The target was the dATP/dGTP diphosphohydrolase N-terminal domain-containing protein from a candidate division WWE3 bacterium.

Target sequence: MTLDDVLALKERHAETWRDQPESYWCARLMQEVGELASALVGDHEHSSDWELAQIASIALNWLELRGDIREVREAKAEDDPR

Starting nanobody, numbered sequentially along the chain: EVQLVESGGGLVQPGGSLRLSCTTSTSLSSFALMGWYRQAPGKQRELVASIFSSGYTHYADSMKGRFTISRDNARNTVFLEMNNLTTEDTAVYYCNAITRAIGYRADTYWGQGTQVTVSS

A model of the two together, with the target as the first chain:
Amino acid sequence: MTLDDVLALKERHAETWRDQPESYWCARLMQEVGELASALVGDHEHSSDWELAQIASIALNWLELRGDIREVREAKAEDDPR
Amino acid sequence: EVQLVESGGGLVQPGGSLRLSCTTSTSLSSFALMGWYRQAPGKQRELVASIFSSGYTHYADSMKGRFTISRDNARNTVFLEMNNLTTEDTAVYYCNAITRAIGYRADTYWGQGTQVTVSS
């Protein structure tokens, strides 16, 4: 799992949940923390790296939703005319 | 311009197998993440499988080990091997690719889709 992988997940979540409110991002974050906990206690086979990458992606998008990471959001709008 | 072309869809009987291909117009090294989605009539598009440039893979729980995502960098192709198909797997399957980010900017590309129909 690399930084490029995490940033690709960030883009995937941004595309999928573009119009969702802050409460939705919070709910998804809690869901992934639960999955991480399950991975750490051995209750499922998925790597904890996957769950951590999901958590990081959601947190970055949530910061952008709040206006705290302005450059990424403005650059994305300029690169995607749709 | 990046283009993704899916192939390998078709009609198959329950219990059968299909291998979908997604060929890209650029090197696979341009993408950090590729995946397969599907959309059945009247349903939302759902993620099926993902493959990262690092080789890491992830599958939706509903696939239950029946599907395998893989890639061939020499042929610029990502595959979805689908086994033990049921009528519930009937959908249009879409290839998706996300570029490596530059300055936190990444681009998303979609294929046009290939129909998979599972019917007796």

Every structure and outcome below was a computer prediction, and none was measured in a lab.

## Candidate 1: Ser54Asn + Ile98Leu

In the starting binder, Ser54 in CDR2 hydrogen-bonded to the target's Asp5, and Ile98 in CDR3 lay against the target's Ala8, Glu11 and Arg12. The pair seemed to hurt predicted binding badly, and the starting design remained the parent sequence. No reliable pose emerged. A longer polar side chain or a differently branched nonpolar one may have spoiled a close fit.

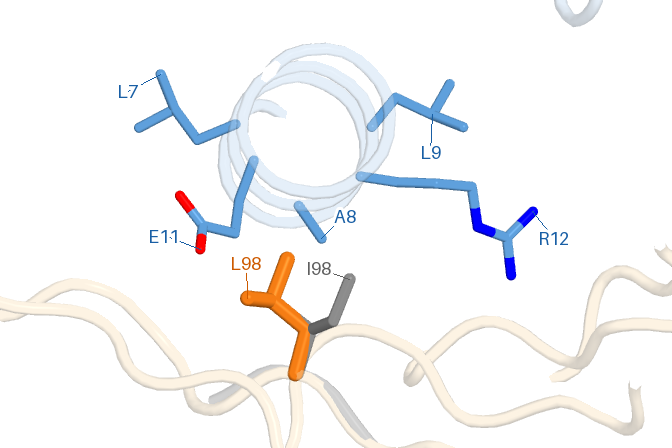
Ile98Leu, laid onto the parent's pose near the target's Leu7, Ala8, Leu9, Glu11 and Arg12, with the old side chain gray, the new one orange and target residues blue. These views use one predicted model apiece and draw its polar contacts as dashes; the text counts only contacts that most of the models share.

## Candidate 2: Phe31Ile + Ser53Leu

The binder's Phe31 in CDR1 had no consistent contact, and Ser53 in CDR2 only grazed the target's Asp5. Predicted affinity improved, and both substitutions entered the parent sequence. Ile31 still had no regular partner and Leu53 still grazed Asp5, so the local contacts did not explain the gain. Elsewhere, the binder's Lys64 formed a salt bridge with the target's Glu45.

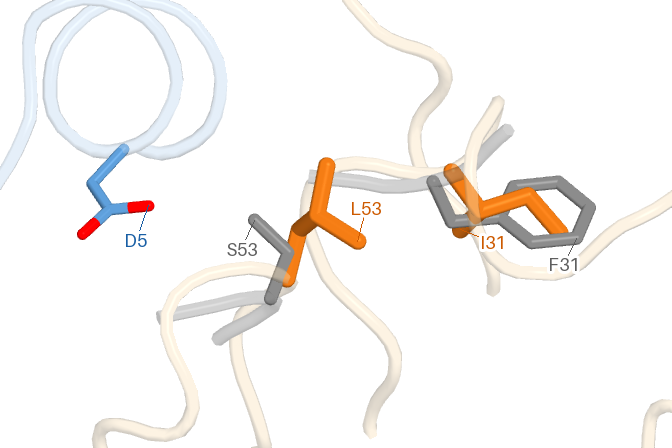
Phe31Ile + Ser53Leu, shown with the target's Asp5.

## Candidate 3: Phe52Arg + Arg105Gly

The binder's Phe52 in CDR2 rested on the target's Asp5, Leu9 and Trp50. Arg105 in CDR3 lay against the target's Glu71, making a salt bridge and a backbone hydrogen bond. The predicted outcome was a large loss of affinity, and the pair was dropped. The complex could not be placed with confidence. Putting a charge against leucine and tryptophan was plausibly costly, as was removing the salt bridge.

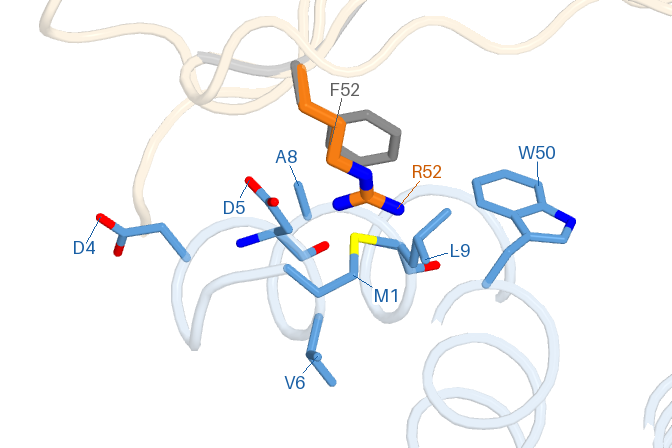
Phe52Arg, laid onto the parent's pose among target residues including Asp5, Leu9 and Trp50.

## Candidate 4: Gly35Pro + Gly103Arg

The binder's Gly35, at the end of CDR1, brushed the target's Arg12, and Gly103 in CDR3 brushed the target's Glu71. This variant was a weaker predicted binder than the parent sequence and was set aside. Its pose was too uncertain to read. Glycine permits backbone shapes and close approaches that proline and arginine may not have allowed.

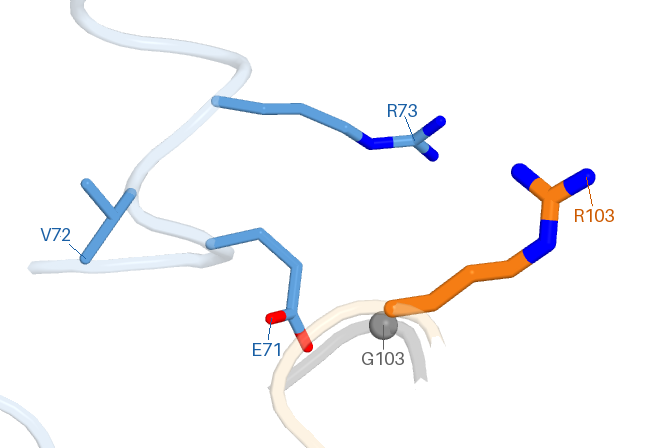
Gly103Arg, shown with the target's Glu71, Val72 and Arg73.

## Candidate 5: Leu33Val

The binder's Leu33 in CDR1 sat against the target's Ala8 and Arg12. With valine there, the binder was computed to bind more weakly, so leucine stayed. Val33 kept Ala8 but lost Arg12. Valine is one carbon shorter, which suggested that the position needed enough reach to span these two residues, a helical turn apart.

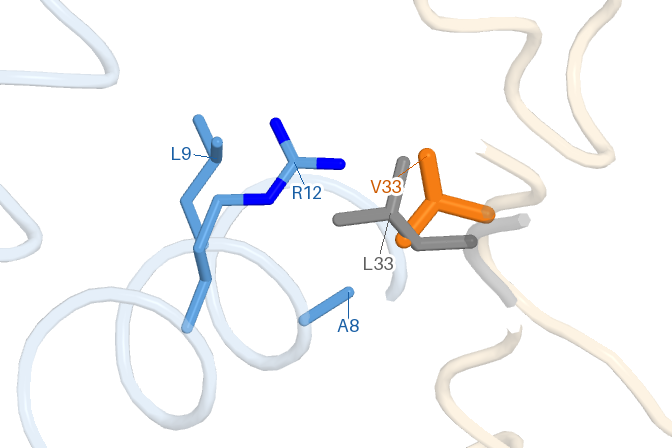
Leu33Val, shown with the target's Ala8, Leu9 and Arg12.

## Candidate 6: Ser54Asn + Arg105Asn

The binder's Ser54 hydrogen-bonded to the target's Asp5, while Arg105 held the target's Glu71 through packing, a salt bridge and a backbone hydrogen bond. In the model, the substitutions appeared to impair binding, and neither was kept. Asn54 only skimmed the target's Met1 and Asp5, and Asn105 had no lasting contact. Two polar links to acidic residues were gone, and either loss could have mattered.

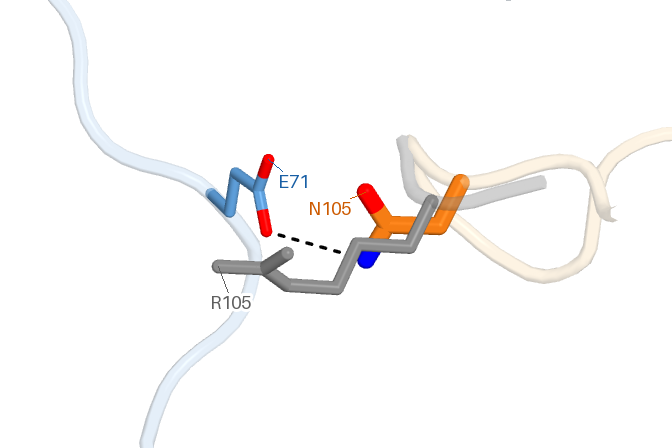
Arg105Asn, shown with the target's Glu71.

## Candidate 7: His58Arg + Tyr104Leu

The binder's His58 in CDR2 leaned on the target's His46 and Trp50, and Tyr104 in CDR3 on the target's Leu7 and Glu71. The pair seemed to help predicted binding and joined the parent sequence.

Arg58 kept both neighbors and added a hydrogen bond to His46. Leu104 lay against the target's Ile69 and Glu71, with a backbone hydrogen bond to the latter. The binder's Thr108 also gained a hydrogen bond to the target's Glu15. The added bonds may have helped, but neither substitution could be credited alone.

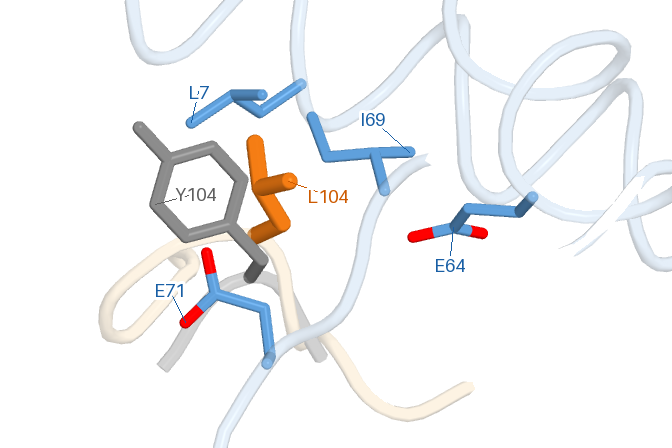
Tyr104Leu, shown with the target's Leu7, Glu64, Ile69 and Glu71.

## Candidate 8: Ala32Gly

The binder's Ala32 in CDR1 pressed against the target's Asp4. Modeled affinity rose with glycine, which was carried forward. Gly32 itself only brushed the target's Ala8, but the binder's Leu53 now met Asp4, and Ser54 added a backbone hydrogen bond to the target's Asp5. The binder's Thr108 and Trp110 lost hydrogen bonds to the target's Glu15. Removing the methyl group may have let CDR2 settle closer to the start of the target's first helix, outweighing those losses.

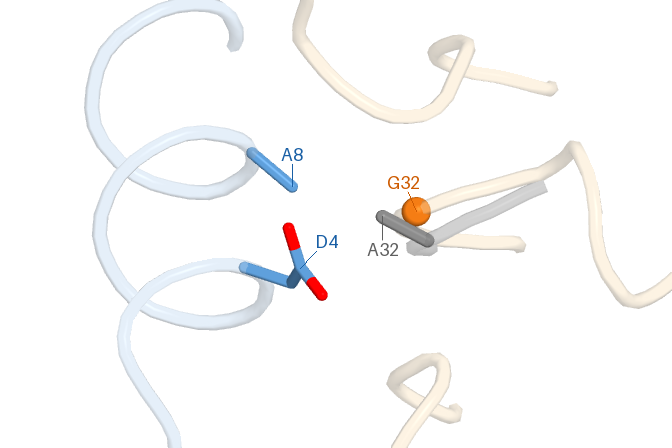
Ala32Gly, shown with the target's Asp4 and Ala8.

## Candidate 9: Ser54Arg + Leu104Thr

The binder's Ser54 now bonded to the target's Asp5 through both side chain and backbone. Leu104 by this stage only grazed the target's Leu7, Lys10 and Glu64. The prediction was a steep loss of affinity, leaving the parent sequence unchanged. No dependable pose was found. Although arginine complements aspartate in charge, it may have been too bulky for the serine's site, and a cost from Thr104 could not be excluded.

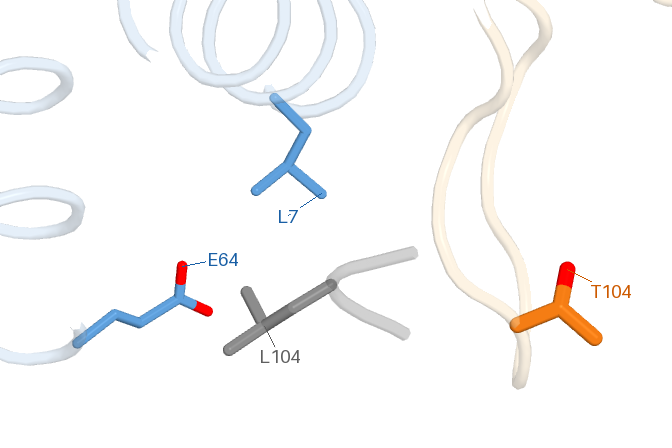
Leu104Thr, laid onto the parent's pose near the target's Leu7 and Glu64.

## Candidate 10: Ser50Asp + Thr108Ile

The binder's Ser50 in CDR2 hydrogen-bonded to the target's Arg12. Thr108 in CDR3 hydrogen-bonded to the target's Glu11 and lay against Glu15. The variant was modeled as a weaker binder than the parent sequence and was not retained.

Asp50 formed a salt bridge with Arg12, but the binder's framework Leu47 lost its contact with that arginine. Ile108 touched both glutamates without a hydroxyl to offer them. The salt bridge apparently did not repay these losses, or the cost of stripping water from a new charge.

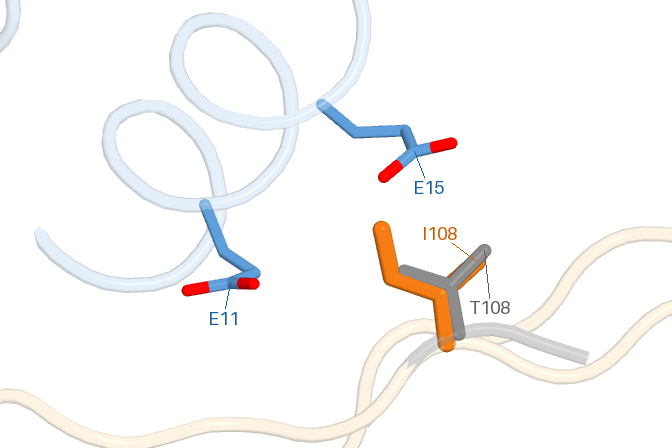
Thr108Ile, shown with the target's Glu11 and Glu15.

## Candidate 11: Leu33Phe + Tyr56His

The binder's Leu33 spanned the target's Ala8 and Arg12, and Tyr56 in CDR2 covered the target's Met1 and Trp50. This candidate was predicted to bind far more weakly and was discarded.

Phe33 retained only Arg12, and His56 only Trp50. The binder's Tyr37 and Ser50 both lost their hydrogen bonds to Arg12, and Ala8 now met the binder's Phe52 instead of Ile98. The bulky ring at 33 may have disturbed the cluster around Arg12, though the smaller ring at 56 could have contributed.

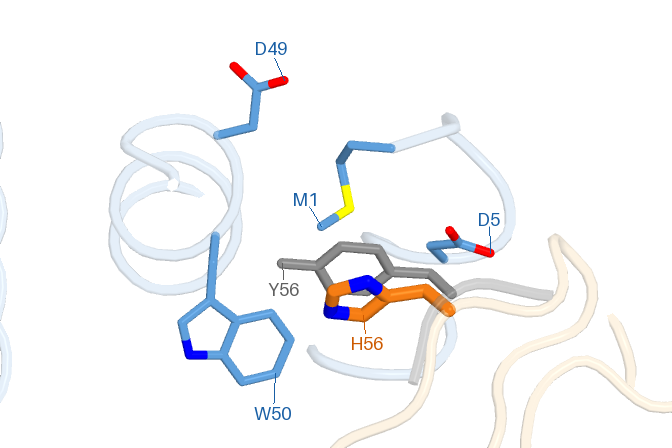
Tyr56His, shown with the target's Met1, Asp5, Asp49 and Trp50.

## Candidate 12: Ser54Gly

The binder's Ser54 held the target's Asp5 with side-chain and backbone hydrogen bonds. Glycine appeared to impair binding in the model, so serine remained. Gly54 made neither bond and had only glancing contact with Asp5. Together with the asparagine and arginine candidates, this single substitution suggested that a short hydroxyl side chain suited the aspartate.

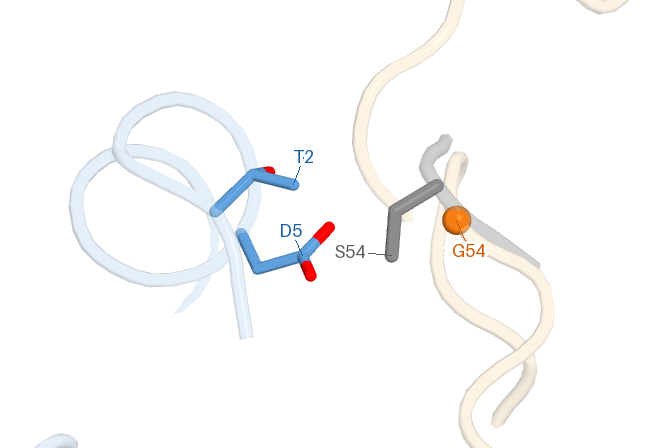
Ser54Gly, shown with the target's Thr2 and Asp5.

## Candidate 13: Ser50Asn + Phe52Leu

The binder's Ser50 hydrogen-bonded to the target's Arg12, and Phe52 rested on the target's Asp5, Leu9 and Trp50. The pair seemed to hurt predicted binding and was not adopted.

Both new residues kept those contacts, with Asn50 also reaching Trp50 and Leu52 reaching the target's Met1. The binder's Tyr56 gained a hydrogen bond to the target's Asp49, and Arg58 a salt bridge to Glu51. However, the binder's Leu47, Leu53 and Thr108 lost their respective links to the target's Arg12, Asp4 and Glu11. The new contacts may have come at the expense of the fit along the first helix.

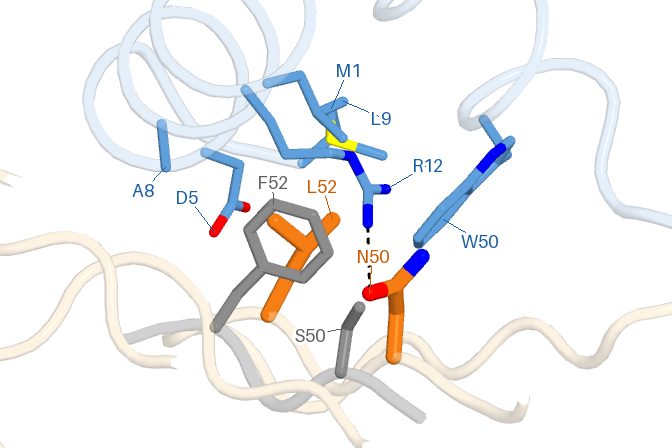
Ser50Asn + Phe52Leu, shown with the target's Met1, Asp5, Ala8, Leu9, Arg12 and Trp50.

## Candidate 14: Arg58Ser + Leu104Val

The binder's Arg58 lay on the target's Trp50, while Leu104 skimmed the target's Leu7, Lys10 and Glu64. Computed affinity worsened, and the parent sequence stood. Ser58 still touched Trp50, and Val104 skimmed only Lys10 and Glu64. So small a change in contacts explained little, although serine presumably covered less of the tryptophan ring than arginine had.

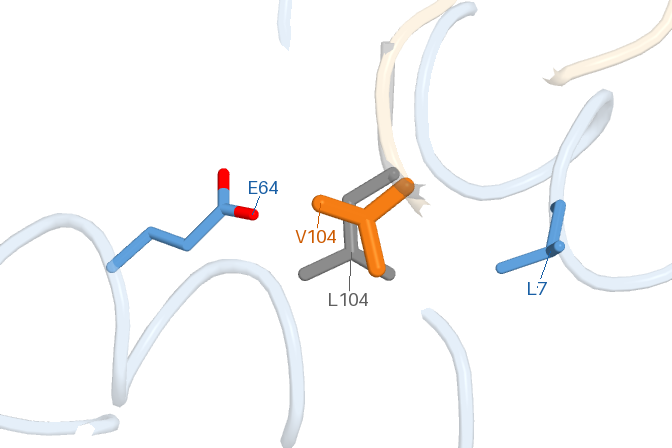
Leu104Val, shown with the target's Leu7 and Glu64.

## Candidate 15: Gly32His + Leu53Arg

The binder's Gly32 brushed the target's Ala8, and Leu53 sat against the target's Asp4. The predicted outcome was a loss of affinity, so both substitutions were dropped.

Arg53 formed a salt bridge with Asp4, while His32 grazed Asp4 and Ala8. The binder's Arg100 shifted its packing from Asp4 to the target's Leu7 and Glu11. The binder's Ile98 left Ala8, and Ser54 lost its backbone bond to the target's Asp5. Added bulk near Asp4 may have undone the close approach seen with Gly32.

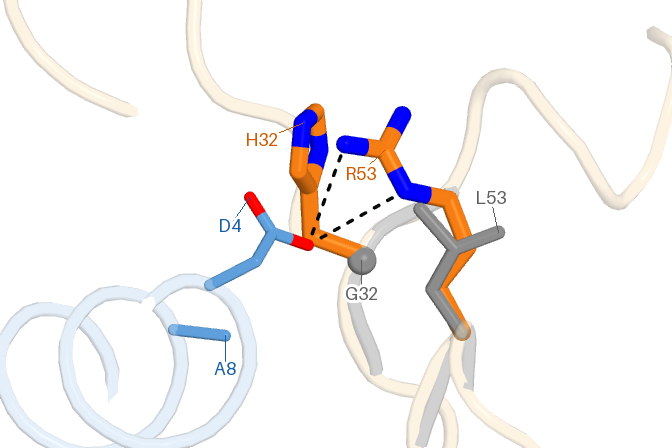
Gly32His + Leu53Arg near the target's Asp4 and Ala8, with the parent binder laid onto the new pose.

## Candidate 16: Leu33Glu + Phe52Asn

The binder's Leu33 lay on the target's Ala8 and Arg12, and Phe52 on the target's Asp5, Leu9 and Trp50. The variant was expected to be a much weaker binder than the parent sequence and went no further. It yielded no trustworthy pose. Glutamate might in principle have paired with Arg12, but two polar side chains probably suited the largely nonpolar patch of Ala8, Leu9 and Trp50 poorly.

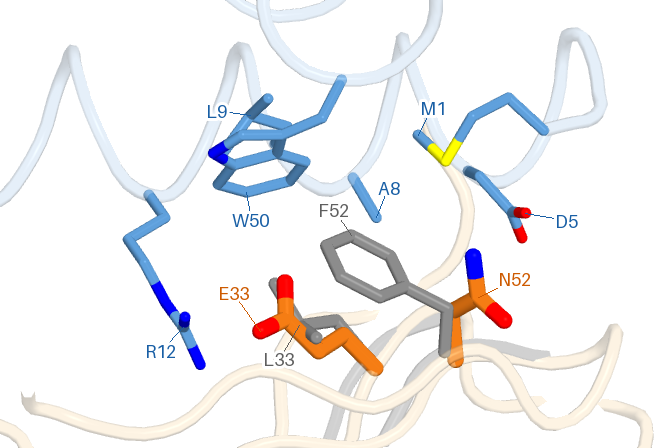
Leu33Glu + Phe52Asn, laid onto the parent's pose among target residues including Ala8, Leu9, Arg12 and Trp50.

## Candidate 17: Leu104Tyr

The binder's Leu104 made only light contact with the target's Leu7, Lys10 and Glu64. With the original tyrosine restored, the binder was predicted to bind about as strongly as the parent sequence, which kept its leucine. Tyr104 rested on Leu7 with no evident benefit. This hinted that Arg58 had mattered more in candidate 7, although Ala32Gly had since changed the background.

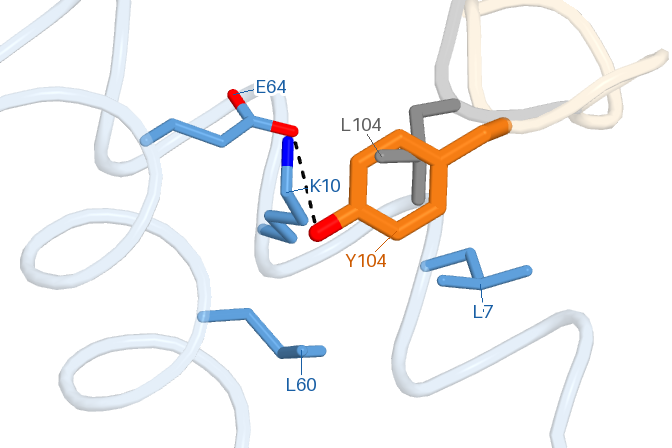
Leu104Tyr, shown with the target's Leu7, Lys10, Leu60 and Glu64.

## Candidate 18: Arg100Ser + Gly103Ala

In the binder's CDR3, Arg100 lay against the target's Asp4 and formed a salt bridge with it, while Gly103 brushed the target's Leu7. The modeled pair appeared to impair binding severely and was not kept. No pose could be assigned reliably. Serine could not have maintained the salt bridge, a plausible cause, but alanine may also have strained the loop.

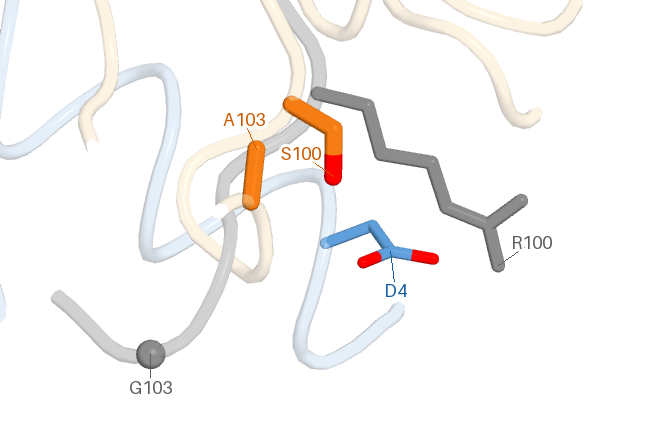
Arg100Ser + Gly103Ala, laid onto the parent's pose near the target's Asp4.

## The resulting design and the target's preferences

The best design was candidate 8, carrying Phe31Ile + Ala32Gly + Ser53Leu + His58Arg + Tyr104Leu. Its predicted binding was far better than the starting design's, and its interface was modeled with moderate confidence.

Final sequence: EVQLVESGGGLVQPGGSLRLSCTTSTSLSSIGLMGWYRQAPGKQRELVASIFLSGYTRYADSMKGRFTISRDNARNTVFLEMNNLTTEDTAVYYCNAITRAIGLRADTYWGQGTQVTVSS

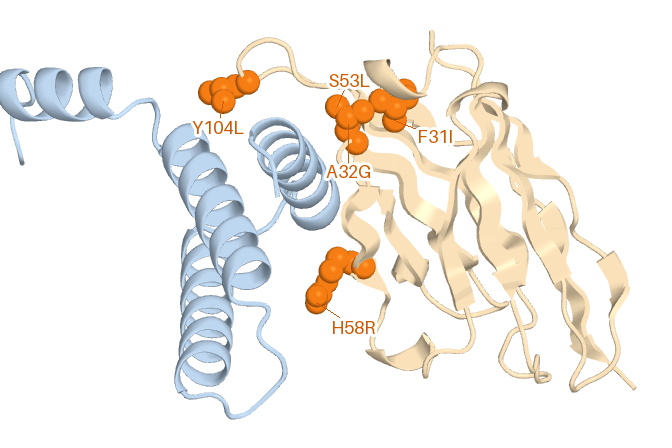
The whole final complex, with the target pale blue, the binder pale orange and side chains that differ from the start as orange spheres.

The predictions favored a close fit along the target's first helix, from Asp4 to Glu15, extending to Trp50. On the binder, they favored medium-sized nonpolar side chains, Leu33 and Ile98, over the target's Ala8 and Arg12. The binder's Tyr37 and Ser50 hydrogen-bonded to that arginine, with Leu47 alongside. Broad or long side chains, the binder's Phe52, Tyr56 and Arg58, covered the target's Trp50.

The target's acidic residues were best met by small hydroxyls at binder positions 54 and 108, facing Asp5 and Glu11, and by the binder's Arg100 and Leu53 at Asp4. Glycine was preferred at binder position 32, while 104 accepted leucine or tyrosine.

Single substitutions argued against shortening the binder's Leu33 or removing the hydroxyl of Ser54. Paired ones, less conclusively, argued against polar residues at 52, bulk at 32 or 33, and replacing Arg100, Gly35 or Gly103. Candidates with new salt bridges from 50 or 53 lost established contacts and fared worse, so the predictions favored preserving the fit over adding charge pairs.